Fitting a nanobody to a YbaK/EbsC family protein

A surface made mostly of loops poses an awkward chemical problem. Oily side chains lie beside charges and exposed backbone, and a binder must cover the former without stranding the latter away from water. Our target, a YbaK/EbsC family protein from Gammaproteobacteria, offers such a site. All structures and binding changes here come from a computer model's assessment of predicted interfaces, not from measurement.

The target sequence is: RQAATQEMTLVDTPNAKTIAELVEQFNLPIEKTVKTLLVKAVEDSASPLVALLVRGDHELNEVKAEKLPQVASPLTFATEEEIRALVNAGPGSLGPVNMPVPVIIDRTVAVMSDFAAGANIDGKHYFGINWDRYVATPEVADIRNVVAGDPSPDGKGTLLIKRGIEVGHIFQ

The starting nanobody is: EVQLVESGGGVVQPGGSLRLSCVASRIDISFHLMAWYRQTPGNQRDWLATINSGGYTAYADSVKGRFTVSRDNAKNTVYLQMNSLRPEDTALYYCRDFNEGYWGQGTLVTVSS

Here is the predicted structure of the unmutated complex.
């Protein structure tokens, strides 16, 4: 991973709480956005919550995430009240920089540079985030749903996503 | 008015040490992400080091192992300890508060024989 090309900046985003709003209002590439999902940690954890990060156009795979040793089973999303108690900011403004709970990121997030995420301050985001500059690269895992165009499991094609089926090669 | 005031710059020989301070006034930086940057004439400000409220620190490769960022929240102050200084460390050094976007005015460090 090469050095950052942008400076991180704090941006007021009072009307952007979703990835779609952030992309639309700030003309950001969606693949440069990161969403942060807080879930209940295992009982023995020093923190009651764990932050799971996926790229803004991806979805968390709850089955994969539940297998993580830090994540309570069954996987349970934190309530807004629980989030505010620990982070002092709400859903829609969460991100990895200065996050007070343990963070685990998807493999696609680990290779991102100059990305946008919530600042852990209500109504604010950081743009231009880079790992090992503003925040340590955290634990990396495979925690997202597959998408159309992902490599097939055999490595010889791309996935076609149909209702309830995540297999196959795409023929052009 | 909120201010970040850097101090501790000066002239030092190669291999020497300096400790920079950044004192915040009219803002409590205890829970803020803070950083040090430097700037040479004709160039953009370069990131050097970051410190968060929880003790995380990170350093640019050019200063890793030579510079140490720290904080004293009781004094509302962030420090940059600079050791093994080199002529290329000559620059104007800035403190930055990421939570509110403030910059200090800078303190000049000159490393010259």
């Amino acid at each position: 991973r090469q050095a950052a090309t942008q400076e991180m900046t704090l941006v007021d985003t009072p009307n952007a709480k979703t990835i779609a709003e952030l992309v639309e209002q700030f003309n950001l590439p969606i693949e440069k956005t990161v969403k942060t999902l807080l879930v209940k940690a295992v009982e023995d954890s020093a923190s009651p919550l764990v932050a799971l990060l996926v790229r803004g156009d991806h979805e968390l795979n709850e089955v994969k995430a539940e297998k993580l040793p830090q994540v309570a089973s069954p996987l349970t999303f934190a309530t807004e009240e629980e989030i505010r108690a620990l982070v002092n900011a709400g859903p829609g403004s969460l991100g990895p920089v200065n996050m007070p709970v343990p963070v685990i990121i998807d493999r696609t997030v680990a290779v991102m540079s100059d990305f946008a995420a919530g600042a852990n301050i209500d109504g604010k985001h950081y743009f231009g985030i880079n790992w090992d500059r503003y925040v340590a690269t955290p634990e990396v895992a495979d925690i997202r749903n597959v998408v159309a165009g992902d490599p097939s499991p055999d490595g010889k094609g791309t996935l076609l996503i149909k209702r309830g089926i995540e297999v196959g090669h795409i023929f052009q | 008015e909120v201010q970040l005031v850097e101090s501790g710059g000066g002239v030092v020989q190669p291999g020497g040490s300096l400790r920079l301070s950044c004192v915040a006034s009219r803002i409590d930086i205890s829970f803020h992400l803070m950083a040090w940057y430097r700037q040479t004439p004709g160039n953009q400000r370069d990131w050097l080091a970051t410190i968060n409220s929880g003790g995380y620190t990170a350093y640019a490769d050019s200063v890793k192992g030579r510079f140490t960022v720290s904080r004293d929240n009781a004094k509302n102050t962030v420090y940059l300890q600079m050791n093994s200084l080199r002529p290329e460390d000559t620059a104007l050094y800035y403190c930055r508060d990421f939570n509110e976007g403030y910059w200090g005015q800078g303190t000049l460090v000159t490393v010259s024989s």

Numbering runs sequentially along each chain, without an antibody scheme, and residues belong to the nanobody unless marked as the target's. Each variant is compared with the parent sequence, the best design up to that point.

Ala58 in CDR2 rests against target Arg133, and Asn99 in CDR3 against target Ile121. Should we worry about Ala58Gln with Asn99Val? Yes, binding is predicted to worsen. No reliable pose emerges, so neither change can be singled out, and the parent sequence stays.

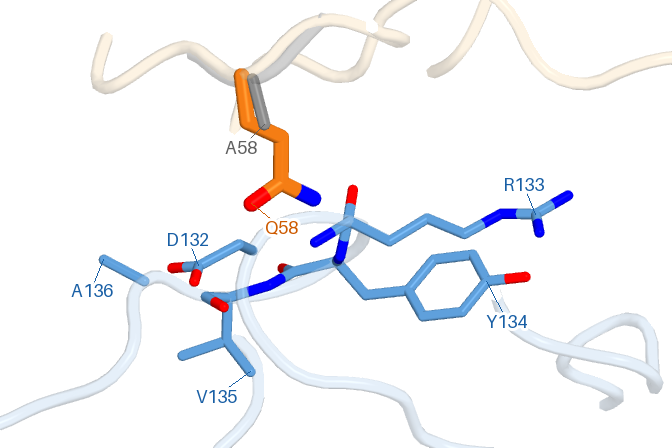
Ala58Gln is overlaid on the parent pose near target Arg133, with the old side chain gray, the new one orange and target residues blue. These views use one predicted model apiece and draw its polar contacts as dashes; the text counts only contacts that most of the models share.

Phe98 in CDR3 lies against target Met8, Tyr126 and Tyr134, while Asn99 meets target Ile121. Gain, loss or no change from Phe98Glu with Asn99Thr? A predicted loss, with no dependable pose. A carboxylate probably suits those oily and aromatic neighbors poorly, though the threonine may contribute too.

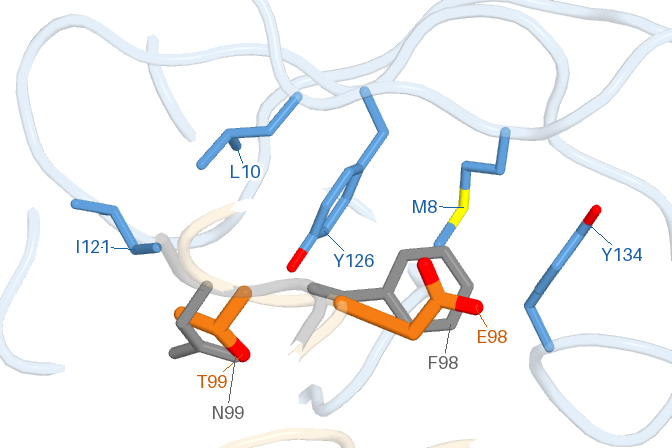
Phe98Glu and Asn99Thr are overlaid on the parent pose near target Met8, Ile121, Tyr126 and Tyr134.

Gly101 in CDR3 has no consistent contact with the target. Is Gly101Asn an improvement? Yes, a large predicted improvement, and it enters the parent sequence. The asparagine packs against target Leu10 and hydrogen-bonds to its backbone, while Phe98 loses touch with target Tyr126. The small amide likely supplies an anchor that glycine, lacking a side chain, cannot.

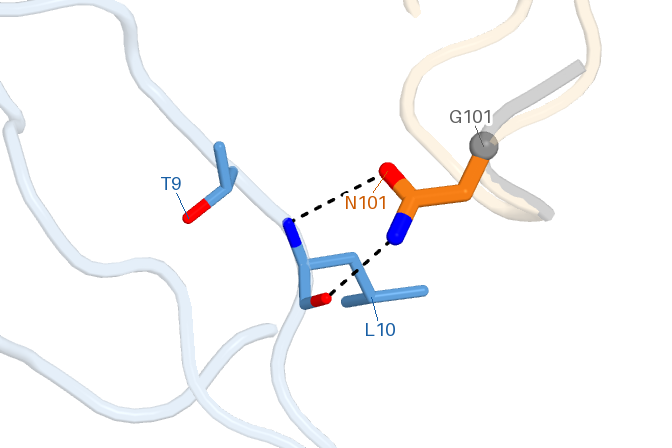
Gly101Asn is shown with target Thr9 and Leu10.

In CDR2, Asn52 only grazes target Asn98, and Ala58 leans on target Arg133. Is Asn52Tyr with Ala58Tyr beneficial, detrimental or neutral? Strongly detrimental, the model predicts. It finds no convincing pose, and the pair cannot tell us which ring is responsible.

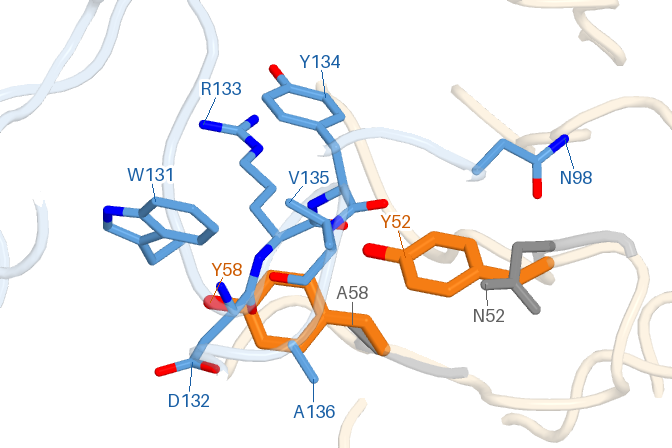
Asn52Tyr and Ala58Tyr are overlaid on the parent pose near target Asn98 and Asp132 through Ala136.

Now only Asn52, with its light touch on target Asn98, changes. Is Asn52Tyr alone deleterious? Yes, predicted binding falls sharply. This tyrosine is enough to cause the loss in this parent sequence, although without a trustworthy pose we cannot see why.

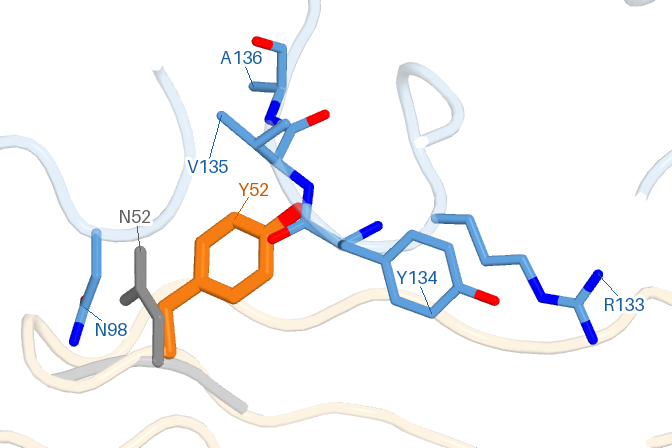
Asn52Tyr is overlaid on the parent pose near target Asn98, Tyr134 and Val135.

Thr50 in CDR2 hydrogen-bonds to the backbone of target Arg133, the residue Ala58 also touches. Does Thr50Val with Ala58Tyr tend to improve or spoil binding? It greatly improves predicted binding, and both changes are carried forward. Val50 packs against target Tyr134, and Tyr58 against target Asp132 and Ala136.

The pose also shifts. In CDR1, Phe31 reaches target Val87 and Asn88, and Leu33 meets target Asn98, while framework Tyr37 and Trp47 let go of target Glu7 and Arg133, respectively. Broader packing plausibly outweighs the lost hydrogen bonds, but neither change earns the credit alone.

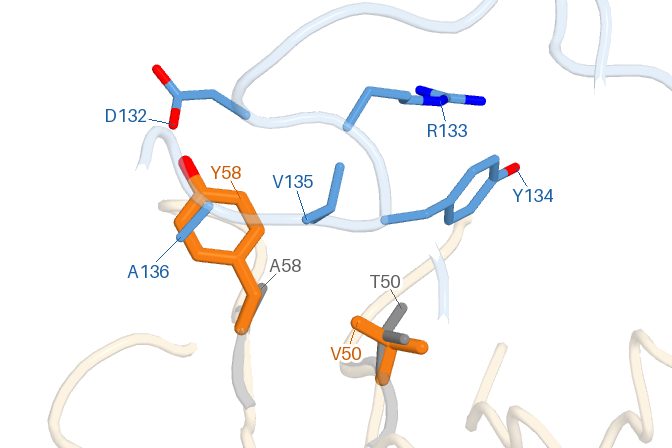
Thr50Val and Ala58Tyr are shown near target Asp132 through Ala136, with the old binder overlaid on the new pose.

Leu33 now sits against target Asn98, and Tyr56 in CDR2 against target Pro100 and Val101. Is there cause for concern in Leu33Ile with Tyr56Leu? Yes, binding is predicted to worsen greatly, and the pose is uncertain. Both replacements are hydrophobic, so the trouble may be shape: isoleucine branches closer to the backbone, and leucine lacks a flat ring.

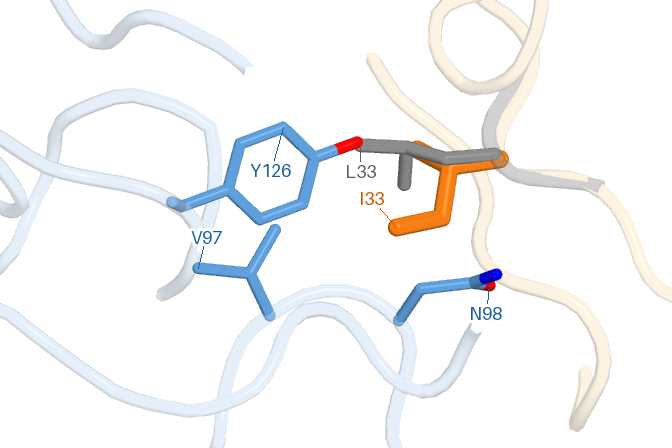
Leu33Ile is overlaid on the parent pose near target Val97, Asn98 and Tyr126.

Gly54 in CDR2 just brushes target Pro100. Does Gly54Ser bring a gain, a loss or no change? A large predicted loss. Serine packs against that proline, but Tyr56 loses it, and Phe31 loses target Val87. Even a small side chain may displace its neighbors here, or the turn may need glycine's backbone freedom.

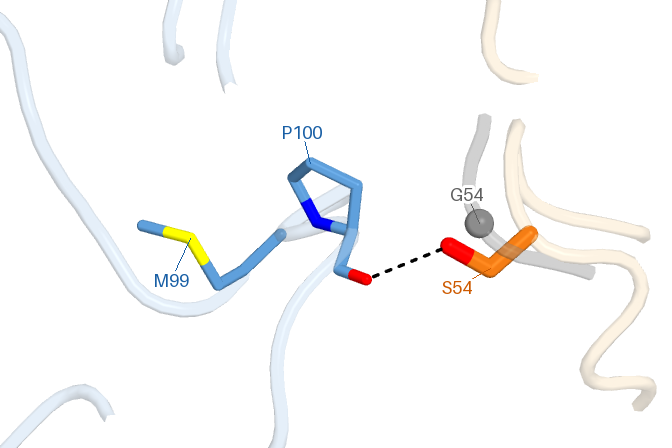
Gly54Ser is shown with target Met99 and Pro100.

Phe31 covers target Val87 and Asn88 and makes a backbone hydrogen bond to target Asn98, while Tyr58 covers target Asp132 and Ala136. Does Phe31Lys with Tyr58Ala improve on the parent sequence? No, it is a long step backward in predicted binding. Lys31 keeps only the backbone bond, and Ala58 hardly reaches the target. The pose shifts, restoring Tyr37's bond to target Glu7 but costing Leu33 and Asn52 their contact with target Asn98. Removing both rings probably sacrifices too much packing.

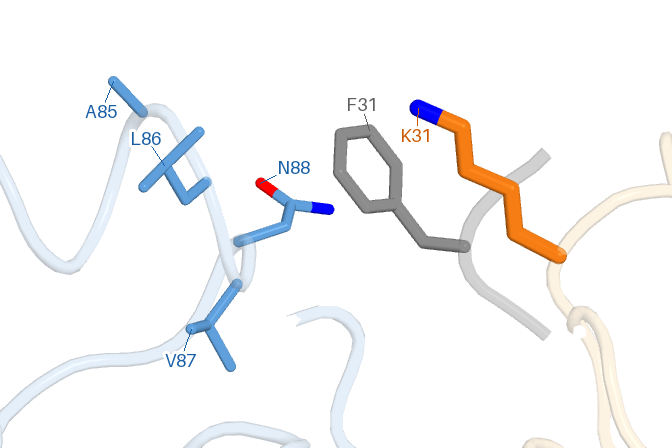
Phe31Lys is shown with target Ala85 through Asn88.

The same two rings, with the same partners, can also be replaced more conservatively. Would you call Phe31Leu with Tyr58His beneficial, detrimental or neutral? Detrimental, by prediction. Leu31 keeps target Asn88 and the backbone bond but misses target Val87. His58 packs along its loop and hydrogen-bonds to the backbone of target Asp132. Those contacts look reasonable and do not clearly explain the loss.

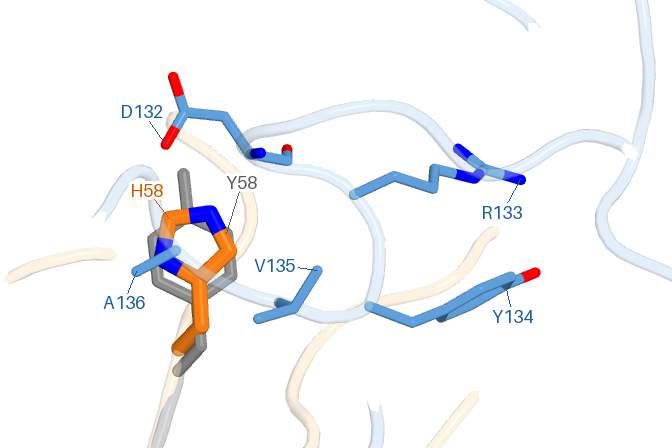
Tyr58His is shown with target Asp132 through Ala136.

Tyr56 rests on target Pro100 and Val101, and Phe98 on target Met8 and Tyr134. Is Tyr56Ser with Phe98Pro deleterious? Yes, severely so in the prediction, which settles on no firm pose. Two aromatic surfaces disappear and proline constrains the CDR3 backbone, any of which could matter.

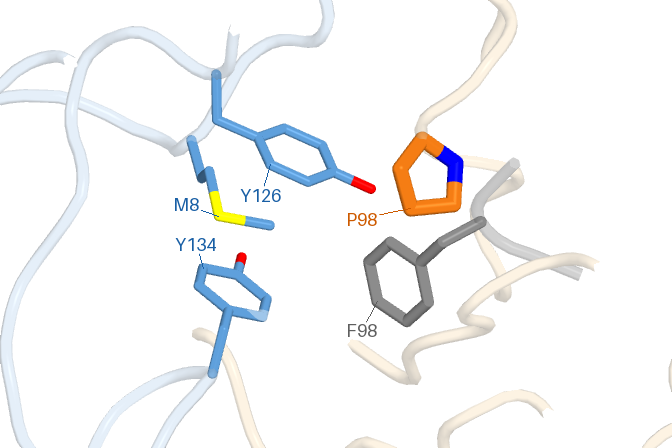
Phe98Pro is shown with target Met8, Tyr126 and Tyr134.

Leu33 packs against target Asn98. Does Leu33Gln help or harm binding? It harms predicted binding considerably. Glutamine keeps that contact and adds a hydrogen bond to the backbone of target Tyr134. One inference is that this spot favors leucine's particular nonpolar shape, and that a new bond does not repay the cost of taking an amide out of water.

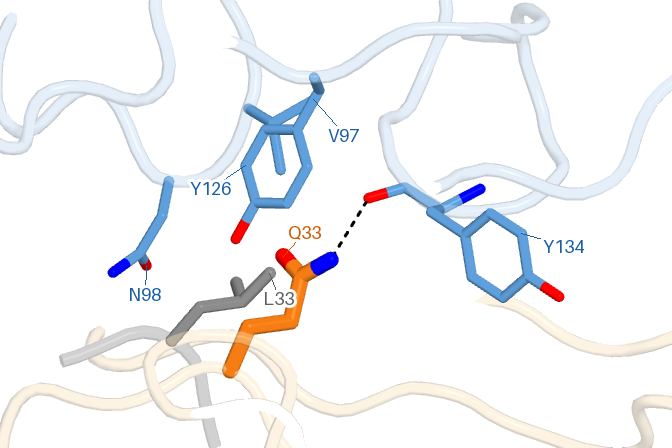
Leu33Gln is shown with target Val97, Asn98, Tyr126 and Tyr134.

In the current pose, Asn52 packs against target Asn98 and hydrogen-bonds to the backbone of target Met99, while Arg96 in CDR3 skims target Tyr134. Should Asn52Thr with Arg96His worry us? Yes, predicted binding is much worse. Thr52 keeps the packing but loses the bond, and His96 makes no lasting contact. Phe31 also leaves target Val87 and Asn88, and Tyr56 leaves target Pro100. Trp47 regains target Arg133, which seems too little compensation.

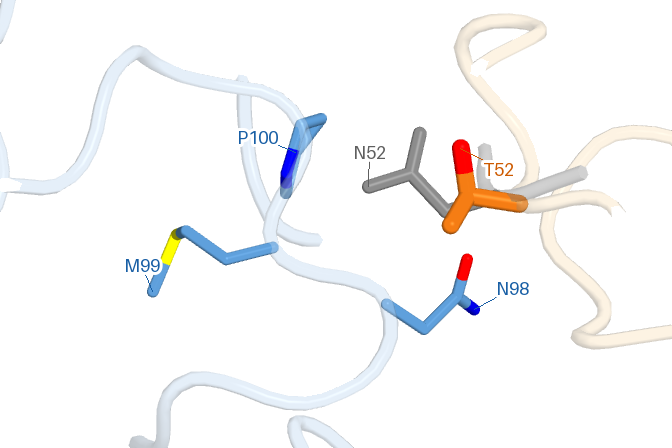
Asn52Thr is shown with target Asn98, Met99 and Pro100.

Tyr56 contacts target Pro100 and Val101, and Tyr58 contacts target Asp132 and Ala136. Is Tyr56Val with Tyr58Leu a gain, a loss or neither? A large predicted loss, with the pose unresolved. Branched aliphatic side chains may lack the reach and flat faces needed to cover these loops, though their separate effects are unknown.

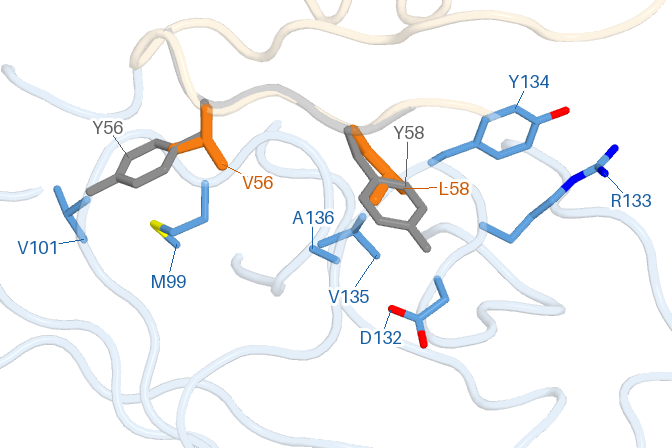
Tyr56Val and Tyr58Leu are overlaid on the parent pose near target Met99, Val101 and Asp132 through Ala136.

Gly54 lies at the edge of target Pro100, and Asn99 against target Ile121. Is Gly54Glu with Asn99Phe an improvement? No, it is predicted to be a major step backward, and no credible pose appears. The earlier serine result makes losing Gly54 a plausible cause, but the phenylalanine could share the blame.

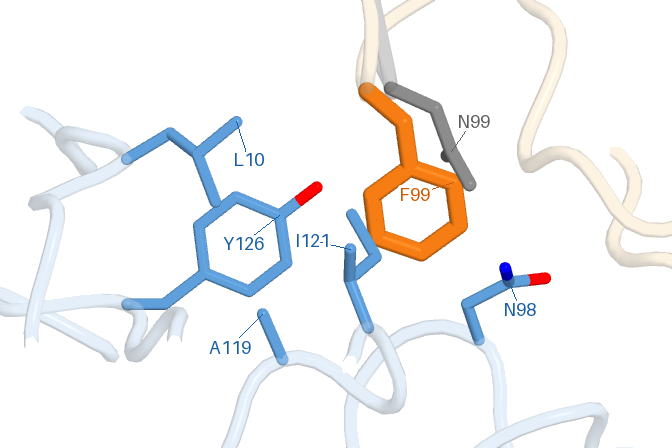
Asn99Phe is overlaid on the parent pose near target Leu10, Ile121 and Tyr126.

Asn52 holds target Asn98 and the backbone of target Met99, while Asn99 touches target Ile121. Is Asn52Phe with Asn99Gly beneficial, detrimental or neutral? Beneficial in the prediction, and both changes are kept. Phe52 gives up the hydrogen bond but packs against target Val97, Asn98 and Val135, while Gly99 only grazes its surroundings. Tyr56 trades target Pro100 for target Val135 and a hydrogen bond to the backbone of target Ala136. Trp47 regains target Arg133, and Phe31 loses target Val87.

The ring plausibly bridges the two target valines, and glycine may let CDR3 settle, but neither change is tested alone. Tyrosine at position 52 fared badly in an earlier parent sequence, so its hydroxyl, the different surroundings or both may account for the contrast.

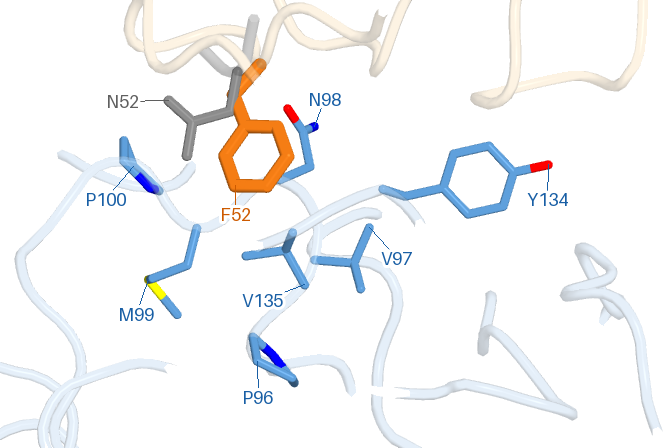
Asn52Phe is shown with target Val97, Asn98, Tyr134 and Val135.

This variant is the best overall, with a confidently modelled interface and predicted binding far better than at the start. It carries Thr50Val, Asn52Phe, Ala58Tyr, Asn99Gly and Gly101Asn.

Its sequence is: EVQLVESGGGVVQPGGSLRLSCVASRIDISFHLMAWYRQTPGNQRDWLAVIFSGGYTYYADSVKGRFTVSRDNAKNTVYLQMNSLRPEDTALYYCRDFGENYWGQGTLVTVSS

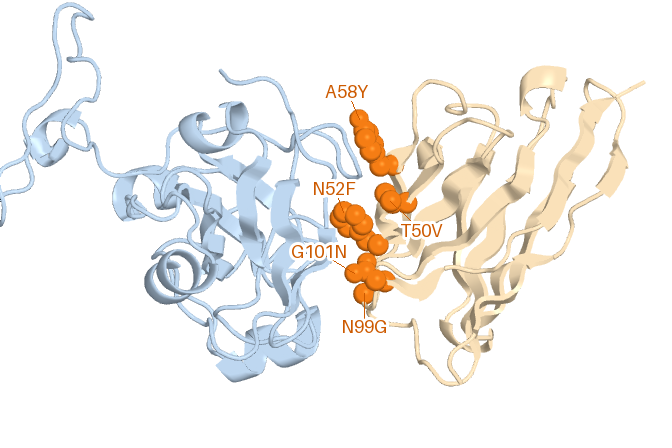
The whole final complex shows the target in pale blue and the binder in pale orange, with side chains that differ from the start as orange spheres.

The predictions favor a broad aromatic and nonpolar face over the target's loops. Trp47, Val50, Tyr56 and Tyr58 cover target Asp132 through Ala136, Leu33 and Phe52 meet target Val97 and Asn98, and Phe31 rests on target Asn88. Phe98 spans target Met8 through Leu10, Tyr126 and Tyr134. Among polar contacts, the clearest support is for a small amide at position 101, beside target Leu10. In the final model, the backbones of Phe31 and Ser53 also bond to target Asn98, Tyr37 bonds to target Tyr134, and Glu100 forms a salt bridge with target Lys124.

The predictions also favor glycine at 54 and, more tentatively, at 99. They argue against serine at 54, glutamine at 33 and, in the setting tested, tyrosine at 52. Replacing the rings at 31, 56, 58 or 98 looks risky, although that evidence comes entirely from paired changes. An added hydrogen bond is no guarantee of better predicted binding here, so weigh it against the packing around it.